# Fitting a minibinder to a PilZ domain

A phenylalanine in a loop near the N-terminus was the most distinctive residue of this site on the target, a PilZ domain-containing protein. An 83-residue minibinder started out with several side chains gathered around its ring.

Target sequence: MFTDDKRNFRRMQINTPAKLTTIEPIAGLNYNAECVDLSATGLSLHLDELLEPNSILLVHIDSTHPSIAPLDATAKVIRASKEDDGTITAGLEIIQFN

Starting binder: SKKKEILEAIEERFEEEGVDYINDDEKIINIIKETLKEKLGVDDKIIEEKEEKMKERLKEEGGFLGALRIIANFVKEVLEKLQ

Co-folded model of the target and the binder:
């Protein structure tokens, strides 16, 4: 049986919890999200709230495997939309890893 | 931005060559160096000054998230040096 433990640097489908904290334009709002996939330049999220495009956020993702440091990044919301099934999605550009 | 352009080029090469983020540290480093020279025209000396630290950090990291951070921060540091 194949595992889906991919070790390639393709856009990784990781499906892990992410915590978001707004910085700009309004600071201090918190959201819980699922990070669907991740690369060095961006990430895709599923969440329950529609994010404001061009917002700057702190993104925190815990490791999905043992002994791996969590990821903290500053990111900008590039797109946000509501799917037909009610799922809200967002695409973020990573400005920097913290 | 220039950083984003460089990182996208690096990740494209990783995908094309099937780079394994756990086992292919030398290949990772070589692709990064080649891309930086191609995109920035930088002297090997600038890259070599920072290369050993990056190599050490990649060996210590066993995961995808840490590798992304290390690679992105290395590119950022090289760009900052050129300013």
């Amino acid at each position: 049986m194949f595992t889906d433990d991919k070790r390639n640097f393709r856009r990784m489908q990781i499906n892990t919890p992410a915590k978001l904290t707004t910085i700009e334009p309004i600071a201090g709002l918190n959201y819980n999200a699922e990070c669907v996939d991740l690369s060095a330049t961006g990430l895709s999220l599923h969440l329950d709230e529609l994010l404001e495009p061009n917002s700057i956020l702190l993104v925190h993702i815990d490791s999905t495997h043992p002994s791996i440091a969590p990821l903290d990044a500053t990111a900008k919301v590039i797109r946000a939309s509501k799917e037909d099934d009610g799922t809200i999605t967002a695409g973020l550009e990573i400005i920097q890893f913290n | 931005s220039k950083k984003k352009e460089i990182l996208e080029a690096i990740e494209e090469r990783f995908e094309e060559e099937g780079v394994d983020y756990i086992n292919d540290d030398e290949k990772i480093i070589n692709i990064i160096k080649e891309t930086l020279k191609e995109k920035l025209g930088v002297d090997d000396k600038i890259i070599e000054e920072k290369e050993e630290k990056m190599k050490e950090r990649l060996k210590e990291e066993g995961g995808f998230l840490g590798a992304l951070r290390i690679i992105a921060n290395f590119v950022k540091e090289v760009l900052e040096k050129l300013q």

That phenylalanine was target F9. The binder's helix 4 covered it along with target M12, L38, L71 and F97, helix 1 ran past target S39, A40 and T41, and the loop after helix 1 lay against target R7.

All structures here were predicted, and every effect on binding was a model's judgment of the interface, with nothing measured. Mutations always refer to the binder, and each trial was built on and compared with the best design so far, the incumbent.

## The rim around target F9

Trial 1, Y21F/L68V, was predicted to impair binding. Binder Y21 had touched target R7 and F9 from the loop, while L68 on helix 4 had sat among target F9, L38, S39, A40 and F97. The model could not place the variant reliably. Valine may have been too short for that hollow, but the loss of the tyrosine hydroxyl could also have mattered.

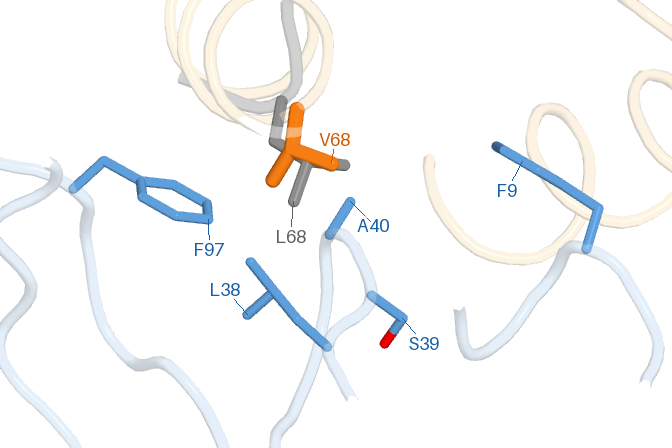
L68V beside target F9, L38, A40 and F97, with the old side chain gray, the new one orange and target residues blue. Here and below, any dashes link polar atoms that lie close in one sampled model; the text counts only contacts that most of the models share.

In trial 2, E15Q/N73W/K76S left computed binding about the same, and the incumbent stayed. Binder E15 on helix 1 had formed a salt bridge with target R10, whereas the neutral glutamine leaned on F9. On helix 4, positions 73 and 76 lost their faint contacts with target F97 and Q96. Elsewhere, binder R69 gained a hydrogen bond to the target backbone and K3 lost one, so gains and losses may have cancelled.

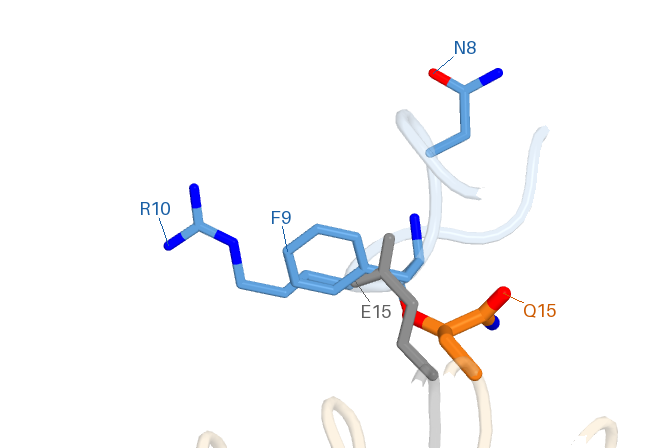
E15Q near target N8, F9 and R10.

F64I, in trial 3, made the design less likely to bind, by the model. The ring of binder F64 on helix 4 had rested against target F9, M12 and L38, and with isoleucine no dependable complex emerged. A shorter, branched side chain probably could not span that broad hydrophobic surface.

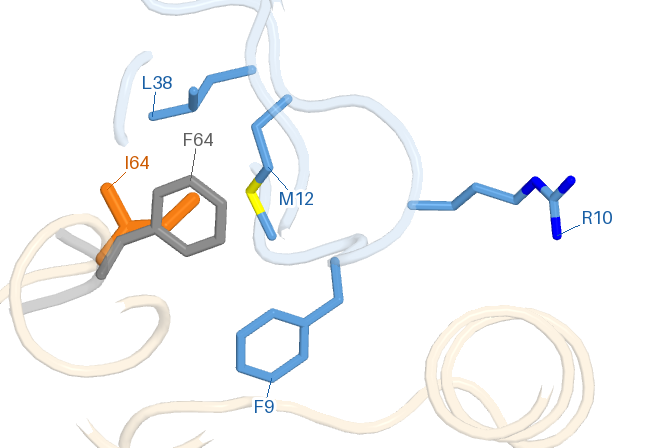
F64I with target F9, R10, M12 and L38.

Computed binding went down with V19L/Y21T/A72F in trial 4. Binder V19 and Y21 had both touched target F9, and the small A72 on helix 4 had met target F97. Phenylalanine might have crowded F97, or the loop might have missed its aromatic ring, but the variant's placement was too uncertain to tell.

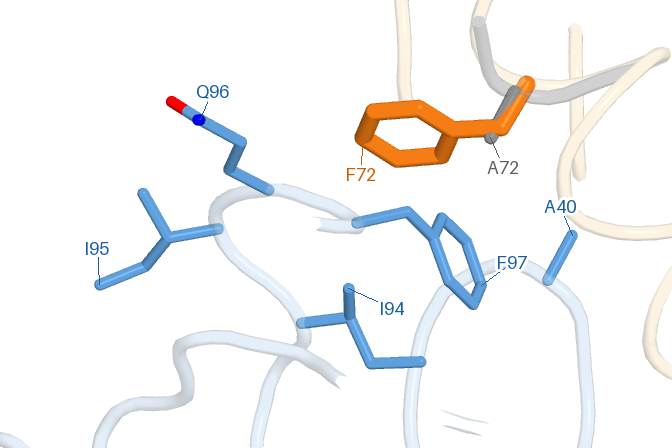
A72F beside target A40, I95, Q96 and F97.

## The binder's loops and the edge of helix 4

Trial 5, D20P, was predicted to impair binding severely. Binder D20 had lain against target R7, next to the backbone hydrogen bond between binder Y21 and that arginine. The model found no convincing arrangement afterwards. Proline restricts the backbone and also removed a negative charge near R7, either of which could have hurt.

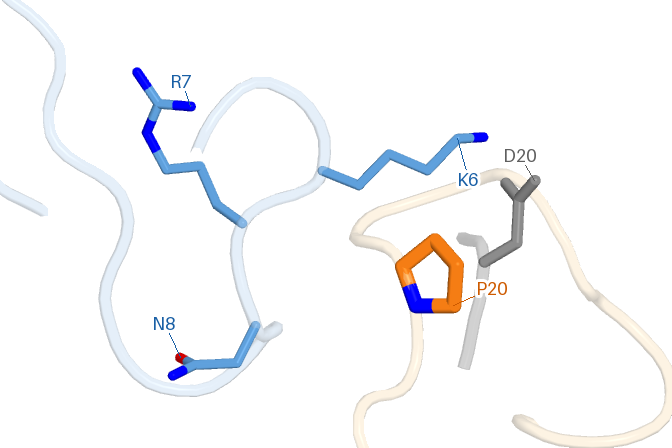
D20P alongside target K6, R7 and N8.

With G66Y/N73W in trial 6, the model judged the design less likely to bind. These helix 4 positions had only grazed target I68 and F97, respectively. The variant could not be positioned with confidence, so the contacts did not explain the result, although large rings may have lacked room there.

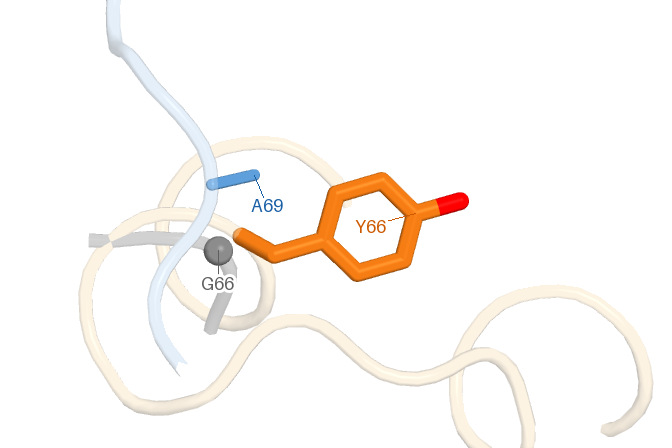
G66Y near target A69.

Trial 7 introduced V19P/G62S, and computed binding fell. Both were loop residues: binder V19 had touched target F9, and G62 had brushed target I68. No trustworthy complex was modelled. Adding a proline and replacing a glycine both narrow the shapes a loop can take, which may have disturbed the fit.

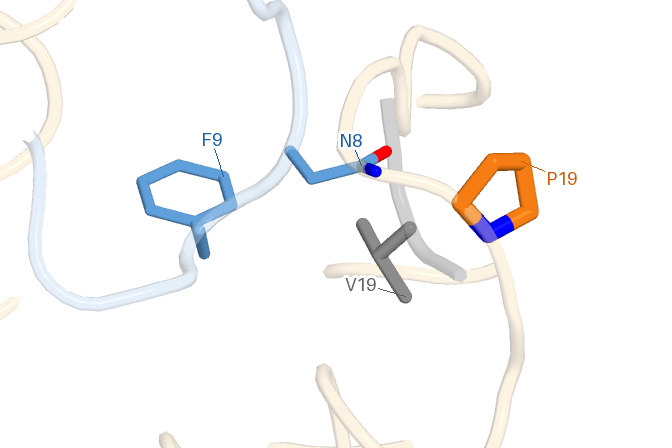
V19P by target N8 and F9, with the variant laid onto the earlier design's pose.

## Helix 4 against target L38 and L71

In trial 8, L65Y was predicted to improve binding, and it replaced the starting design as the incumbent. Binder L65 had reached only target L71. Tyrosine kept that contact, extended to target I14, L38 and P70, and hydrogen-bonded to the backbone of target D62. A ring with a polar tip seemed well suited to a hydrophobic recess edged by backbone. The gain came despite the loss of some contacts between the binder's loop and target R7.

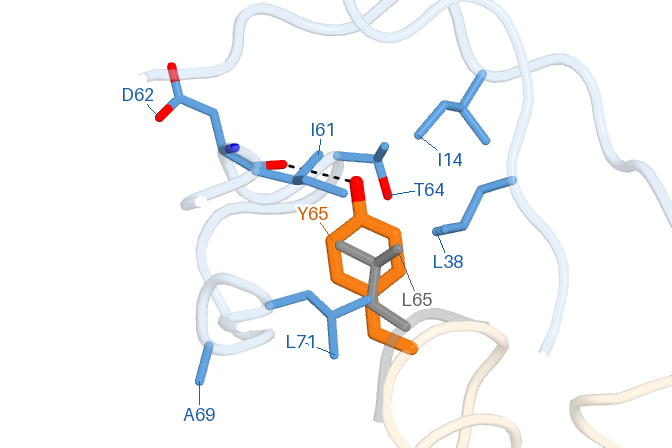
L65Y among target I14, L38, D62 and L71.

E8I/E11K/Y65S sent computed binding sharply down in trial 9. Serine removed the newly added ring, lysine reversed the charge of binder E11, which had hydrogen-bonded to the backbone of target A40, and E8 had only skimmed target T41. The model could not settle on a placement. Losing Y65 was a plausible cause, but the helix 1 mutations could have shared the blame.

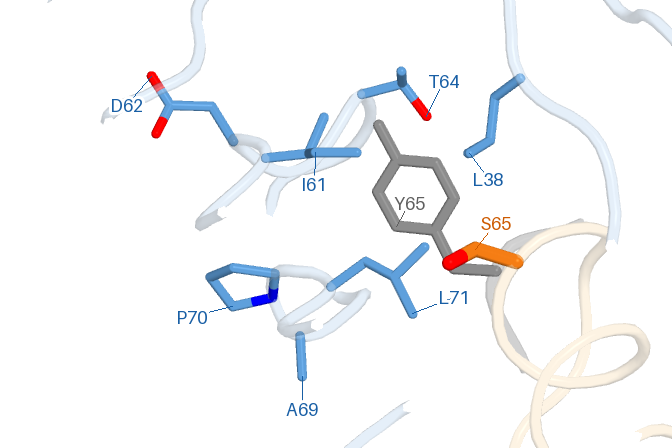
Y65S near target L38, D62, P70 and L71, with the variant superimposed on the earlier design's pose.

Trial 10, L68I, made the design more likely to bind, by the model, and was carried forward. Isoleucine kept the contacts with target F9, L38, A40 and F97 and dropped the one with S39, while binder D20, Y21 and I22 gained contact with target R7. Because leucine and isoleucine are the same size, the benefit presumably came from shape, perhaps through a small shift in how the binder sat.

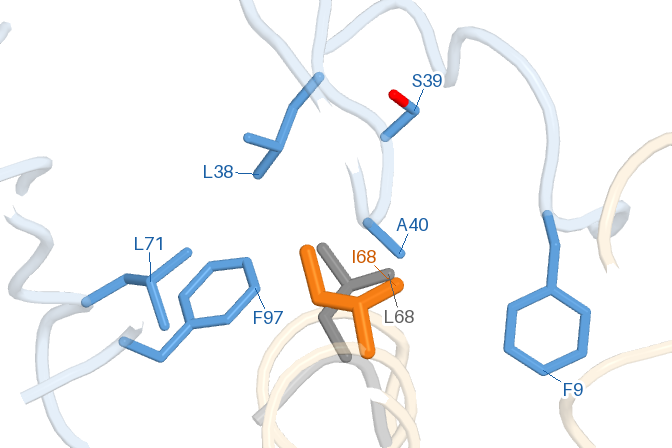
L68I surrounded by target F9, L38, S39, A40 and F97.

## The target's L38 backbone and N-terminal loop

F64Y lowered computed binding in trial 11. The tyrosine still touched target M12 and L38 and added a hydrogen bond to the L38 backbone, but it lost contact with target F9. The salt bridge from binder E15 to target R10 also disappeared, as did some loop contacts. In this setting the new hydrogen bond apparently did not repay those losses.

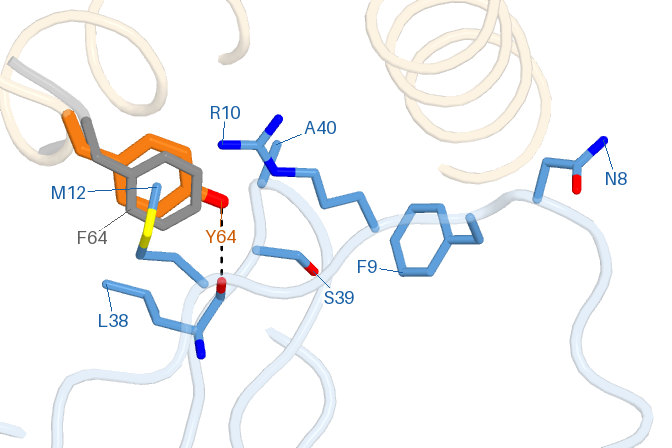
F64Y with target F9, R10, M12 and L38.

Trial 12 combined F64Y/I68L and was predicted to impair binding. Binder Y64 made the same hydrogen bond, and the restored leucine touched target S39 but not F9. Binder I71 lost F9 too. Going back to leucine therefore did not rescue the tyrosine.

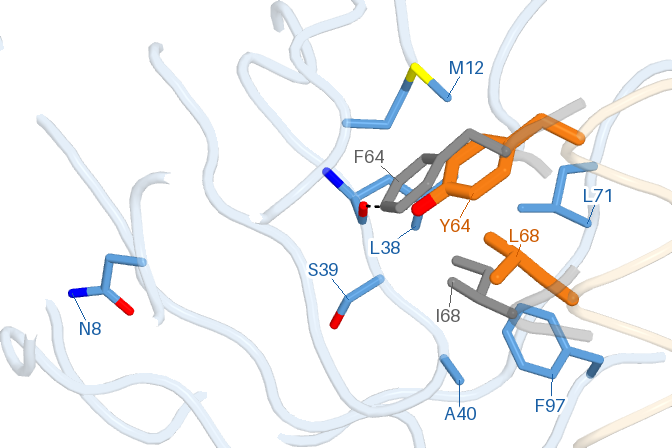
I68L and F64Y against target M12, L38, S39, A40 and F97.

After D20I in trial 13, the design was far less likely to bind, by the model. The aspartate had touched target R7, whereas isoleucine found no lasting partner. Binder Y21 also came away from target R7 and M12, and E15 lost its salt bridge. Together with D20P, this suggested that the aspartate itself mattered, through its charge or its influence on the loop's shape.

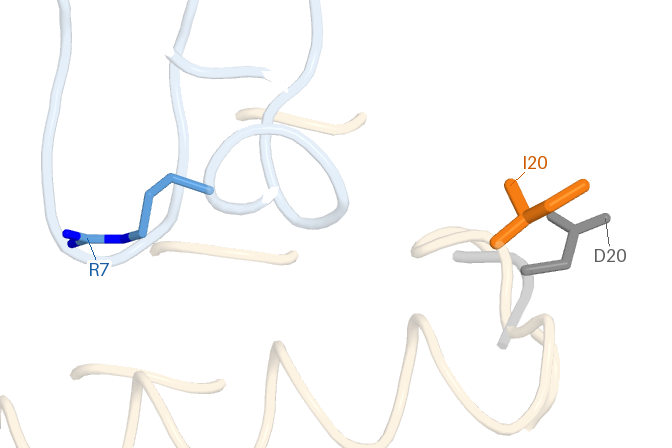
D20I next to target R7.

Trial 14 paired F64Y/I71M, and computed binding went up, giving a new incumbent. Binder Y64 again bonded to the backbone of target L38. Further along helix 4, I71 had touched target F9, while methionine only grazed A40. Binder L7 and E11 gained contacts with target A40 and S39, and R69 bonded to the backbone of target P70, although K4 lost its salt bridge to target E93.

This variant differed from that of trial 11 only by I71M, so methionine made the difference when Y64 was present. Its own slight contact hardly explained that; perhaps the flexible side chain let the helices settle differently.

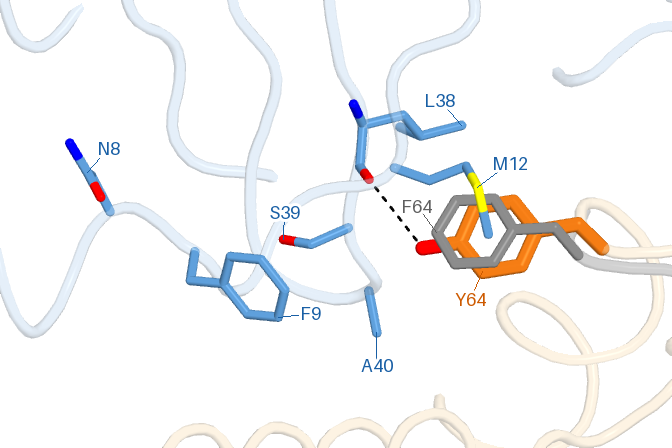
F64Y beside target F9, M12, L38, S39 and A40.

## The flanks at target N98 and T41

E15F/I22E/R69K, in trial 15, was predicted to improve binding, and all three mutations were kept. Binder E15 had by then been lying against target F9, and phenylalanine gave that ring an aromatic neighbour. Position 22 went from no stable contact to a light touch on target I68. K69 stayed against target L71 and F97, as arginine had, but its hydrogen bond went to the backbone of N98 instead of P70. Either the ring pairing or the new bond could have helped, but no mutation was tested alone.

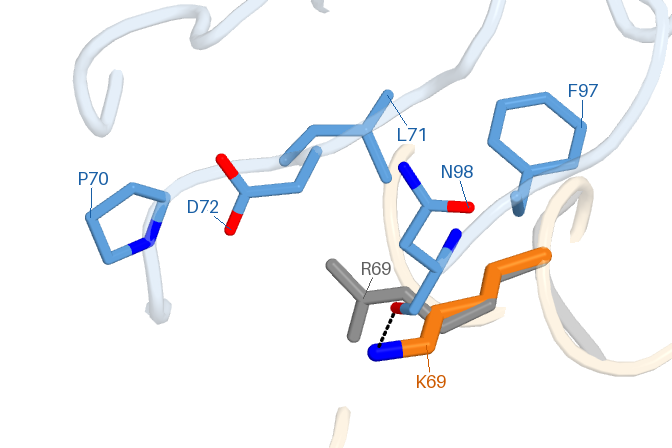
R69K among target P70, L71, F97 and N98.

In trial 16, K4Q/E22M made no appreciable difference to computed binding and was not adopted. Glutamine touched target T41 just as lysine had, and methionine made fuller contact with target I68 than glutamate. These peripheral positions seemed tolerant, although opposing effects could not be excluded.

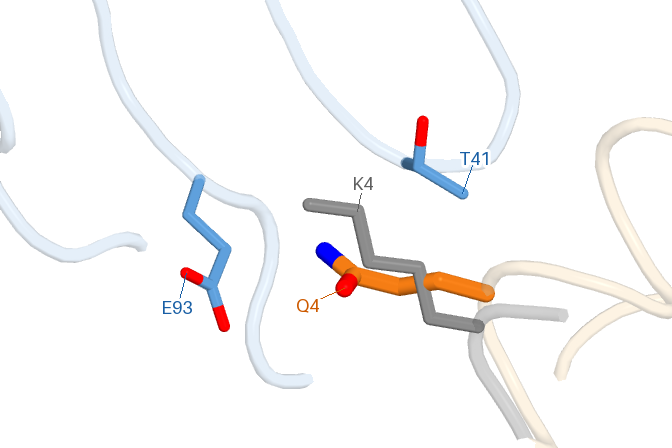
K4Q near target T41 and E93.

## The whole interface

The best design overall came from trial 15. It carried E15F/I22E/F64Y/L65Y/L68I/R69K/I71M, had a confidently modelled interface, and was predicted to be far more likely to bind than the starting design.

Final binder: SKKKEILEAIEERFFEEGVDYENDDEKIINIIKETLKEKLGVDDKIIEEKEEKMKERLKEEGGYYGAIKIMANFVKEVLEKLQ

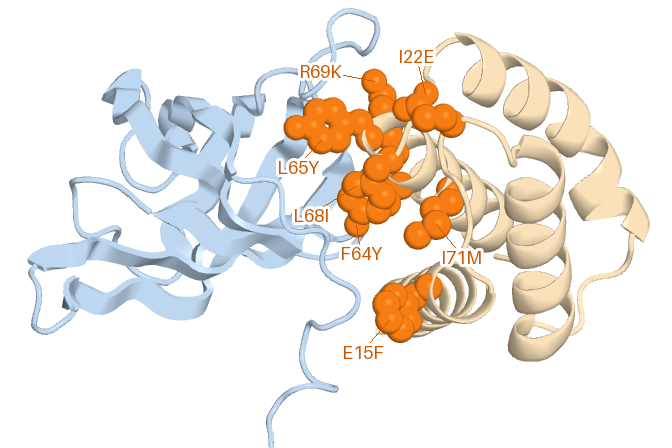
The final complex, with the target pale blue, the binder pale orange and side chains that differ from the start shown as orange spheres.

The predictions favored an interface carried by the binder's helix 4. The clearest preferences were tyrosine at 65, combining hydrophobic contact with a bond to the backbone of target D62, and isoleucine at 68, between target L38, A40 and F97. Position 64 favored an aromatic ring, with tyrosine coming out ahead only alongside M71. Lysine at 69 and phenylalanine at 15 were supported only as part of a group. On helix 1, the best design retained L7 against target A40 and T41, along with K3 and E11 as hydrogen-bond partners for the target backbone.

The predictions argued most clearly against proline or isoleucine in place of binder D20, even though it made no contact in the final model, and they also disfavored isoleucine at 64. With less certainty, since these came in combinations, they discouraged shrinking positions 65 or 68, placing large rings at 66 or 72, putting proline at 19, and reversing the charge at 11.